Researcher: The target is ribonuclease P protein component 4 from a Nitrososphaeria archaeon: MQFSMSKLDKKAVAKEIDRLFNLALSSEDEQLKRSAIRHAVALSRSVRVRIPKKYSLLICRKCFSLLSSPKSARIRVRRNRNWLIVIRCLTCGAVKRIPLKR

The starting design is an 80-residue minibinder: QKDKISKEEFEELMELLLELVMEVMEEDGKPPEKAKENFANAKETYSELFASNDGELDLTEALSDEVFKAFRELIKELAQ

Co-folded model of the target and the binder:
Amino acid sequence: MQFSMSKLDKKAVAKEIDRLFNLALSSEDEQLKRSAIRHAVALSRSVRVRIPKKYSLLICRKCFSLLSSPKSARIRVRRNRNWLIVIRCLTCGAVKRIPLKR
Amino acid sequence: QKDKISKEEFEELMELLLELVMEVMEEDGKPPEKAKENFANAKETYSELFASNDGELDLTEALSDEVFKAFRELIKELAQ
Repeated sequence: MQFSMSKLDKKAVAKEIDRLFNLALSSEDEQLKRSAIRHAVALSRSVRVRIPKKYSLLICRKCFSLLSSPKSARIRVRRNRNWLIVIRCLTCGAVKRIPLKR
Repeated sequence: QKDKISKEEFEELMELLLELVMEVMEEDGKPPEKAKENFANAKETYSELFASNDGELDLTEALSDEVFKAFRELIKELAQ
């Protein structure tokens, strides 16, 4: 019984994470966006529900800004061993690196 | 620091960026056809620039623009 309730709790949290990201993506208010994303990440950590890649790719995990605009991020593409997308969050200075796999 | 890339390197990068976008769309159950079309169009557009410029270009800003376009397309699909 408790294990069944635990699975239902995770499904409910996953839906709430999705709702919070949709709110952030549809809002023009940067403070609201970051607050919603921060809440979604906090839920993910506390309940151990993974944030879908479609959202996690787009956010700064240090300050919770969306990295989808030249106003919020600086993007460079580098070649090391593999191609690498290097994203600097302009809000907090954190650097996110996305390797492009072969 | 890399200022110039060849047409072949650009096309490799575009294919890898498309693969990332398609992976995310597949995980979300979304069809990849619009993304494939967008990246094919980008490759065609830059092919003409490479032909005009002896096979290498400094695409630092253009590559940044293509990544931002890919991210905005993902956001557009998520909003549906």

How does it sit?

Modeller: Its first helix runs past target Trp83 and Leu100, with acidic residues meeting Arg79, Lys53 and Lys54. Its third helix covers a largely nonpolar patch around target Leu58, Ile75 and Ile87. All structures and binding changes here are computed predictions, not measurements. Each mutant is compared with the parent, the best design so far.

Researcher: Binder Glu12 forms a salt bridge with target Arg79, and packs and hydrogen-bonds with Trp83. Does changing glutamate 12 to threonine weaken or strengthen association?

Modeller: Neither, by prediction. Thr12 only grazes target Trp83, so those polar contacts seem dispensable.

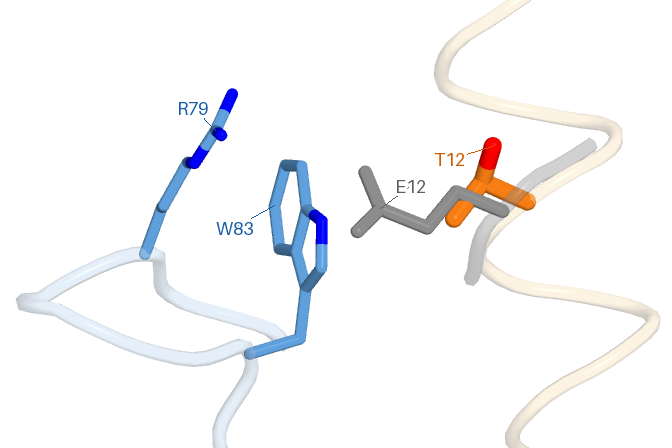
Glutamate 12 to threonine near Arg79 and Trp83, with the old side chain gray, the new orange and target residues blue. Only one of the repeated predictions is pictured each time, with dashes for its possible hydrogen bonds; the text counts only contacts that most of the models share.

Researcher: Binder Phe71 lies against target Leu57, Leu58, Ser68, Ile75 and Ile87. If we mutate phenylalanine 71 to valine, do we lose affinity?

Modeller: Yes, predicted affinity falls. Val71 makes no lasting contact, the binder shifts, and its Ser64 and Val67 leave target Ile75. Valine is probably too short to reach the patch.

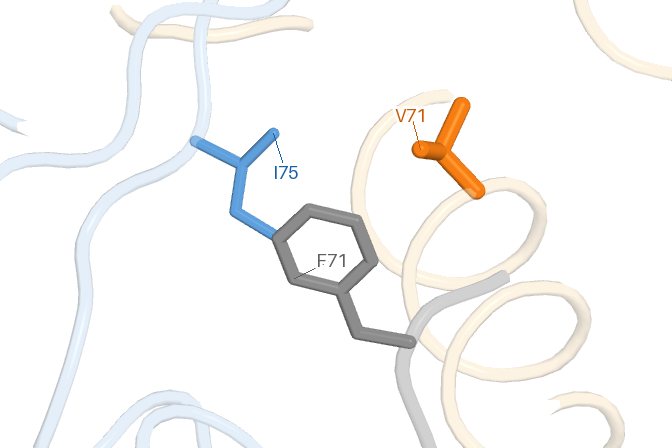
Phenylalanine 71 to valine near target Ile75, with the old binder laid onto the new pose.

Researcher: Suppose someone combines glutamate 12 to arginine, leucine 13 to threonine, glutamate 27 to lysine and glutamate 61 to aspartate. Glu12 pairs with target Arg79, Leu13 touches Val77 and Trp83, and the others skim Lys53 and Arg76. An upgrade?

Modeller: No, a large predicted downgrade, with no reliable binding arrangement. Added positive charge may repel this basic surface, and threonine offers less nonpolar bulk, but the effects can't be separated.

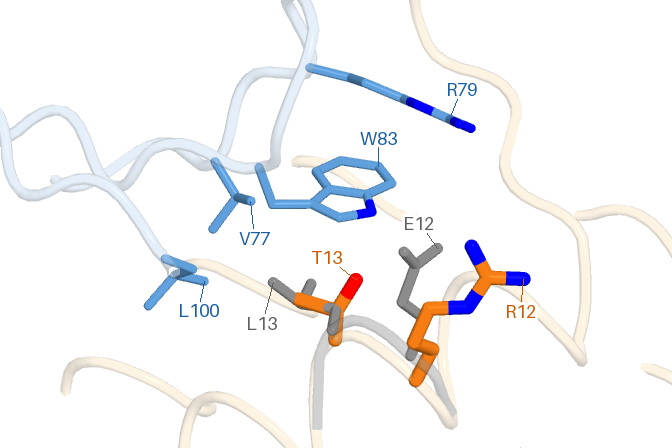
Leucine 13 to threonine and glutamate 12 to arginine near target Val77, Arg79 and Trp83.

Researcher: I'm tempted to skip leucine 13 to phenylalanine, at that contact with target Val77 and Trp83. Would I miss a better binder?

Modeller: Yes, it is predicted to bind better and becomes the parent. Phe13 keeps both contacts and reaches target Leu100, so the larger ring probably fills nonpolar space that leucine leaves open.

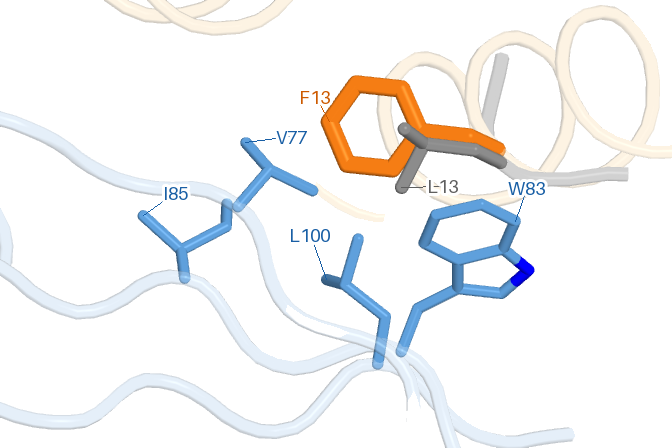
Leucine 13 to phenylalanine among target Val77, Trp83, Ile85 and Leu100.

Researcher: Binder Phe71 now touches target Leu57, Leu58, Ser68 and Ile87. Does phenylalanine 71 to leucine make a weaker or stronger partner?

Modeller: Apparently neither, in the model. Leu71 retains target Leu58 and Ser68, and binder Leu78 picks up target Leu25. Leucine seems to have enough reach where valine doesn't. The parent keeps Phe71.

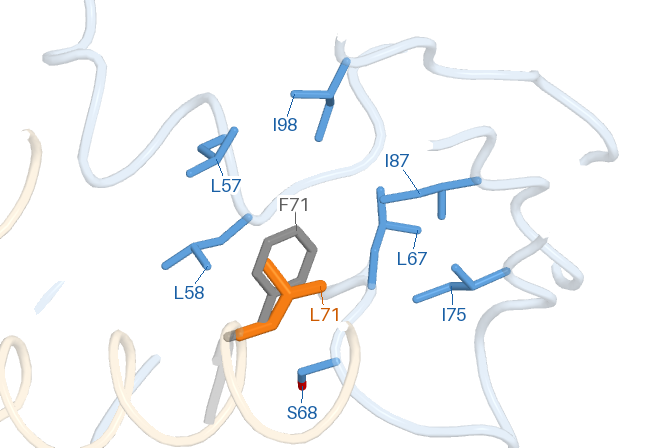
Phenylalanine 71 to leucine near target Leu57, Leu58, Ser68 and Ile87.

Researcher: Binder Ala79 just brushes target Asn22 and Leu25. Could alanine 79 to glycine weaken the interaction?

Modeller: Unlikely; it is expected to stay similar. Gly79 loses that faint contact, which presumably contributes little.

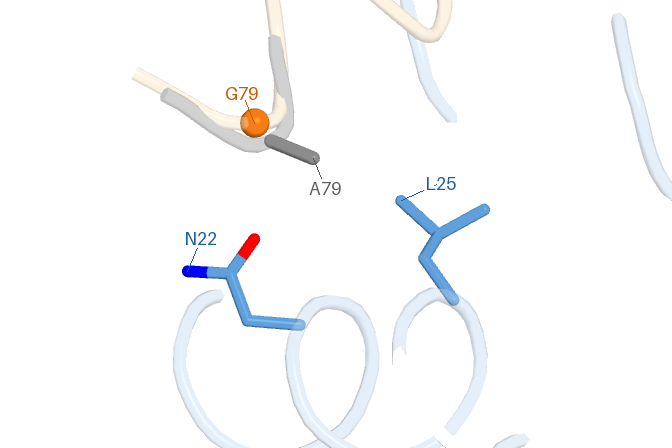
Alanine 79 to glycine beside target Asn22 and Leu25.

Researcher: Take glutamate 19 to tyrosine, leucine 20 to tryptophan, valine 24 to asparagine and phenylalanine 71 to histidine. The old residues meet, respectively, target Arg102 faintly, Leu100, Lys54 and the Leu58 patch. Is association weakened or strengthened?

Modeller: Greatly weakened, by prediction. Trp20 spreads across target Leu57, Ile85, Ile98 and Leu100, and His71 hydrogen-bonds to the target Leu67 backbone, so new contacts guarantee nothing. His71 lacks phenylalanine's contacts with target Leu57 and Ile87. Polarity may be costly there, though no mutation is isolated.

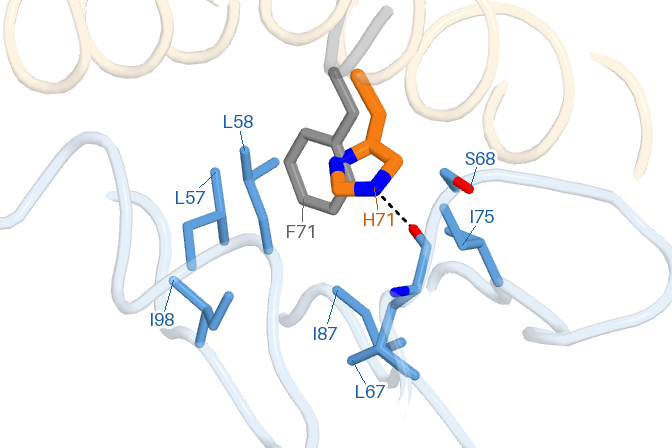
Phenylalanine 71 to histidine near target Leu57, Leu58, Leu67 and Ile87.

Researcher: Binder Leu63 rests on target Val77. With leucine 63 to histidine, do we lose affinity?

Modeller: Yes, predicted affinity falls sharply. His63 finds no stable partner, and binder Phe71 loses target Ser68 and Ile87. The polar ring may unsettle how the whole third helix sits.

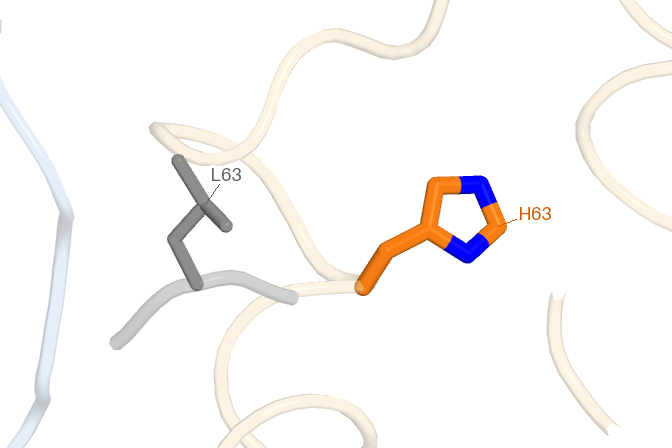
Leucine 63 to histidine, with the old binder laid onto the new pose and no target residue close enough to draw.

Researcher: Binder Leu16 contacts target Trp83, Leu100 and Arg102. Would leucine 16 to glutamine be an upgrade?

Modeller: No, the prediction is more of a wash. Gln16 trades target Trp83 for Lys101, suggesting that this position tolerates polarity.

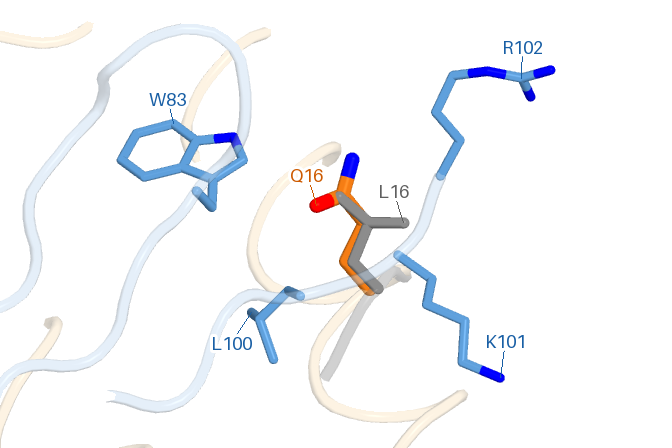
Leucine 16 to glutamine near target Trp83, Leu100, Lys101 and Arg102.

Researcher: Consider glutamate 12 to leucine, glutamate 15 to aspartate, leucine 17 to tryptophan and phenylalanine 71 to threonine. The glutamates pair with target Arg79 and Arg102, Leu17 skims Ile85 and Leu100, and Phe71 covers the Leu58 patch. Would dropping this mutant mean missing a better binder?

Modeller: No, predicted binding declines steeply. Trp17 settles on target Ile85, but both salt bridges go and Thr71 scarcely reaches Leu58. A short residue at 71 is a plausible cause, given the valine result, but the others may contribute.

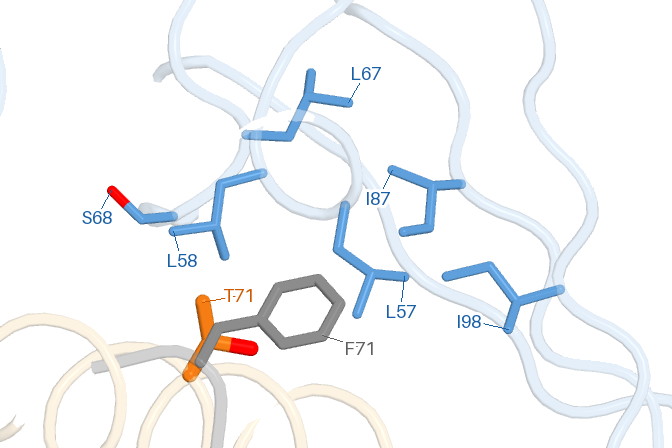
Phenylalanine 71 to threonine near target Leu57, Leu58, Ser68 and Ile87.

Researcher: What about glutamate 15 to tyrosine, aspartate 28 to glutamine, valine 67 to tryptophan and leucine 78 to aspartate? Glu15 pairs with target Arg102, Asp28 and Leu78 meet Lys54, and Val67 touches Ile75 and Ile85. A weaker or stronger partner?

Modeller: Far weaker, the model suggests, and it cannot place the binder with confidence. Crowding by tryptophan and lost charge pairing are both possible reasons.

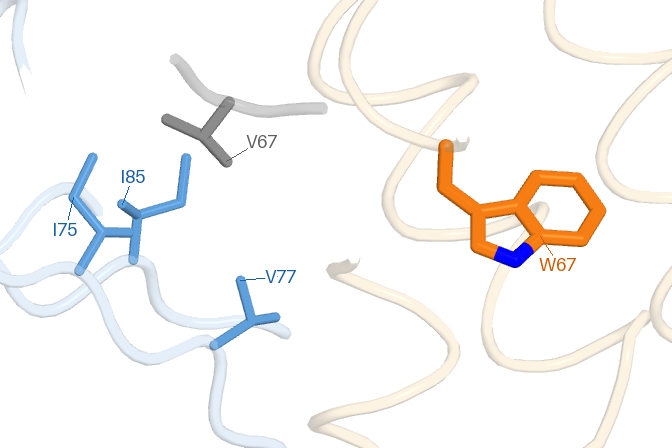
Valine 67 to tryptophan near target Ile75, Val77 and Ile85, with the mutant laid onto the parent's pose.

Researcher: Binder Glu19 only grazes target Arg102. Could glutamate 19 to arginine weaken the interaction?

Modeller: Unlikely; predicted binding stays similar. Arg19 lies along target Arg102 and hydrogen-bonds to its backbone, perhaps offsetting the like charges.

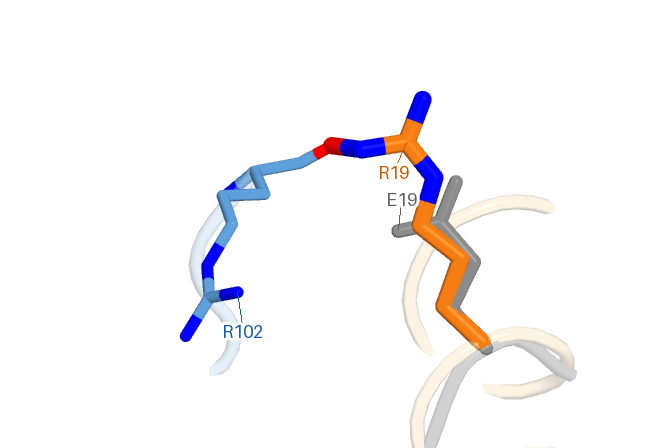
Glutamate 19 to arginine beside target Arg102.

Researcher: Back to binder Leu16, against target Trp83, Leu100 and Arg102. Does leucine 16 to tyrosine weaken or strengthen association?

Modeller: Neither, as modelled. Tyr16 keeps those contacts and adds target Lys101, so extra bulk seems to fit without helping.

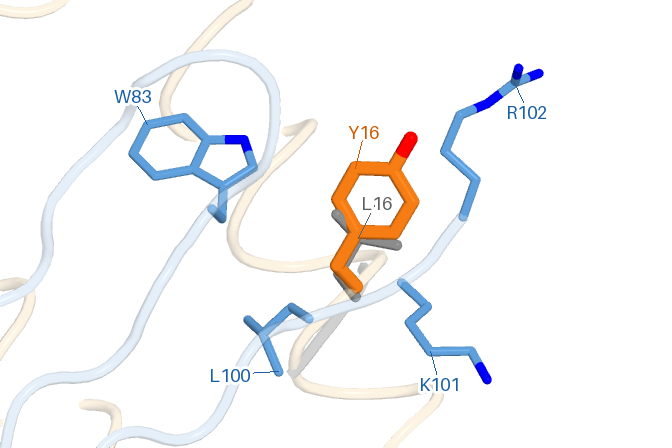
Leucine 16 to tyrosine near target Trp83, Leu100, Lys101 and Arg102.

Researcher: Combine glutamate 15 to isoleucine, aspartate 28 to glutamate, phenylalanine 68 to arginine and arginine 72 to glutamate. Glu15 and Asp28 pair with target Arg102 and Lys54, Phe68 covers the Ser68 to Pro70 loop, Ala73 and Ile75, and Arg72 skims Ser68. Do we lose affinity?

Modeller: Yes, predicted affinity falls. Glu28 preserves its salt bridge, while Ile15 loses contact. Arg68 hydrogen-bonds to the backbone of target Ser69 and Ala73, which may not replace a flat ring's packing, though the blame could be shared.

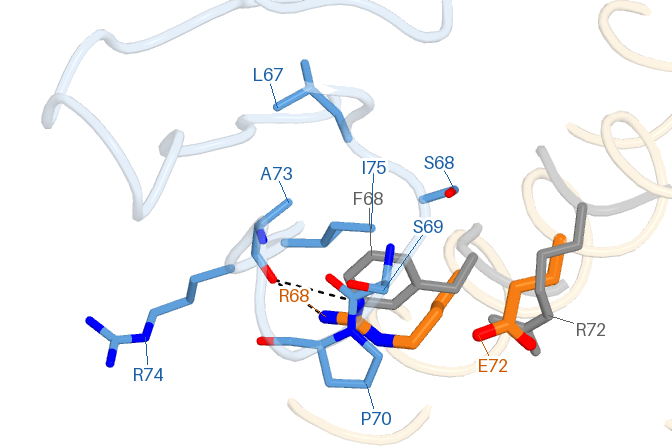
Phenylalanine 68 to arginine and arginine 72 to glutamate near target Ser68, Ser69, Pro70 and Ala73.

Researcher: Binder Glu23 forms a salt bridge with target Lys53. Would glutamate 23 to arginine be an upgrade?

Modeller: No, a predicted wash. Arg23 has no lasting contact, and binder Ser64 loses its hydrogen bond to the target Ile75 backbone. Neither interaction looks essential.

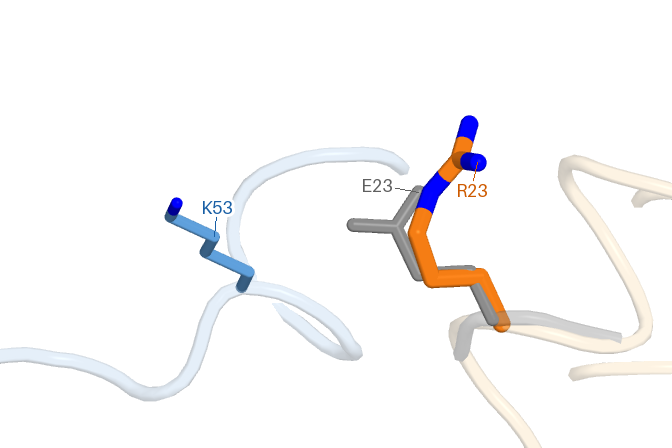
Glutamate 23 to arginine near target Lys53.

Researcher: Take phenylalanine 13 to leucine, phenylalanine 68 to valine, isoleucine 75 to methionine and leucine 78 to lysine. The old residues meet, respectively, the target's Trp83 patch, Pro70 loop, Leu25 with Leu58, and Lys54. Would dropping this mutant mean missing a better binder?

Modeller: No, predicted binding is far worse. The binder shifts, and although Met75 retains its partners, Leu13 loses target Leu100, Val68 hardly makes contact and Lys78 disengages. Undoing the gain from Phe13 probably explains part of it.

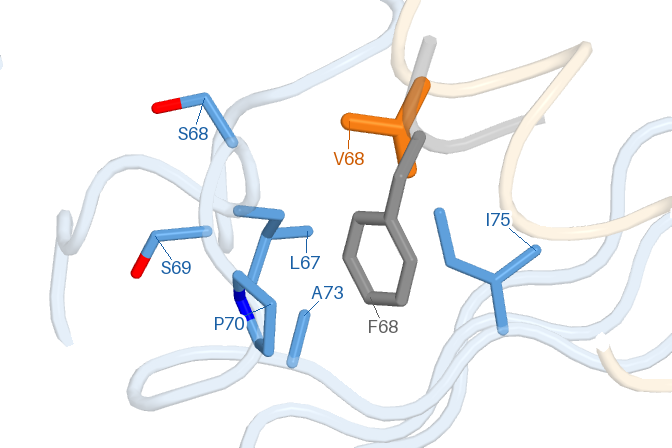
Phenylalanine 68 to valine near target Ser68, Pro70, Ala73 and Ile75.

Researcher: Binder Val67 sits on target Ile75 and Ile85. Does valine 67 to leucine make a weaker or stronger partner?

Modeller: Weaker, by prediction. Leu67 keeps both contacts, but binder Phe71 leaves target Leu57 and Ser68, and binder Ser64 stops packing against target Ile75. The longer side chain may nudge the helix out of place.

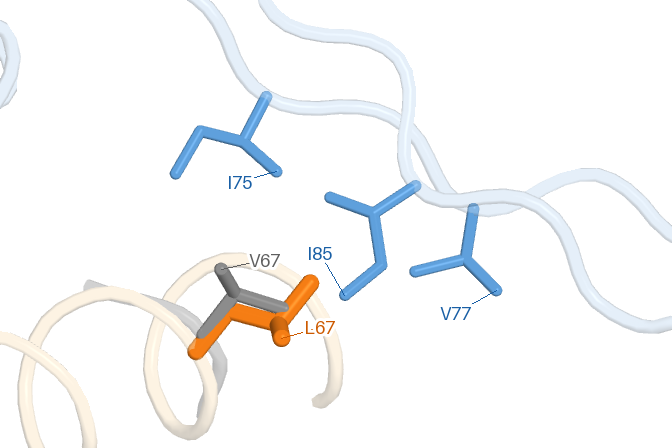
Valine 67 to leucine near target Ile75, Val77 and Ile85.

Researcher: Consider glutamate 8 to aspartate, leucine 16 to alanine, leucine 59 to arginine and threonine 60 to aspartate. In the parent, only Leu16 has lasting contacts, with target Trp83, Leu100 and Arg102. Could these weaken the interaction?

Modeller: Unlikely; they are predicted to strengthen it, and this becomes the parent. Asp60 forms a salt bridge with target Arg76, Ala16 keeps leucine's partners, Arg59 grazes target Trp83 and Asp8 stays clear. Binder Phe13 also reaches target Ile85. Charge pairing or closer seating may help, but no single mutation can take credit.

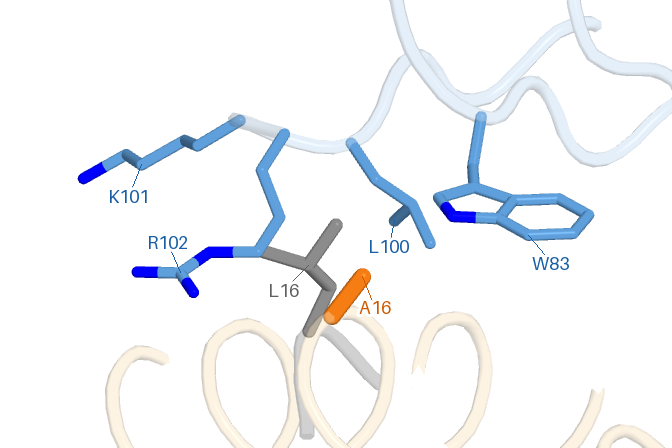
Leucine 16 to alanine near target Trp83, Leu100, Lys101 and Arg102.

Researcher: Which design is best overall?

Modeller: That one, carrying Asp8, Phe13, Ala16, Arg59 and Asp60. It has a confidently modelled interface and is predicted to bind far better than the start: QKDKISKDEFEEFMEALLELVMEVMEEDGKPPEKAKENFANAKETYSELFASNDGELDRDEALSDEVFKAFRELIKELAQ

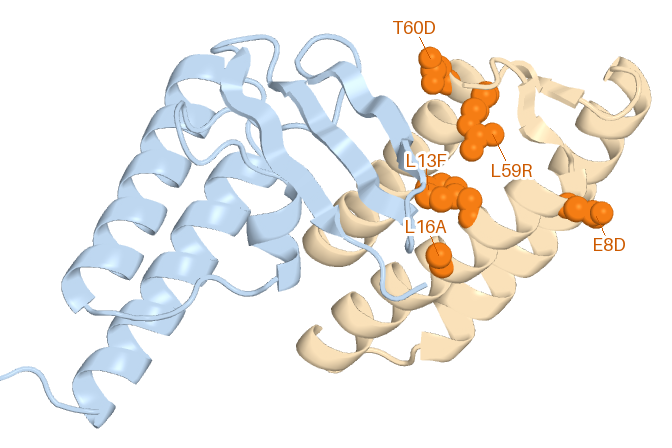
The final complex, target pale blue and binder pale orange, with side chains that differ from the start as orange spheres.

Researcher: What does this target want from a binder?

Modeller: The predictions favor well-fitted nonpolar side chains: phenylalanine at binder position 13 against target Val77, Trp83 and Leu100, leucine at 63 on target Val77, compact valine at 67 on target Ile75 and Ile85, and phenylalanine or leucine at 71 against target Leu58. Binder Phe68 looks worth keeping, though it changes only alongside other mutations.

Binder position 16 is permissive. Acidic residues suit the target's basic rim, as with Asp60 facing target Arg76, but individual salt bridges at binder positions 12 and 23 appear expendable. The predictions argue against a short side chain at 71, histidine at 63 and extra bulk at 67.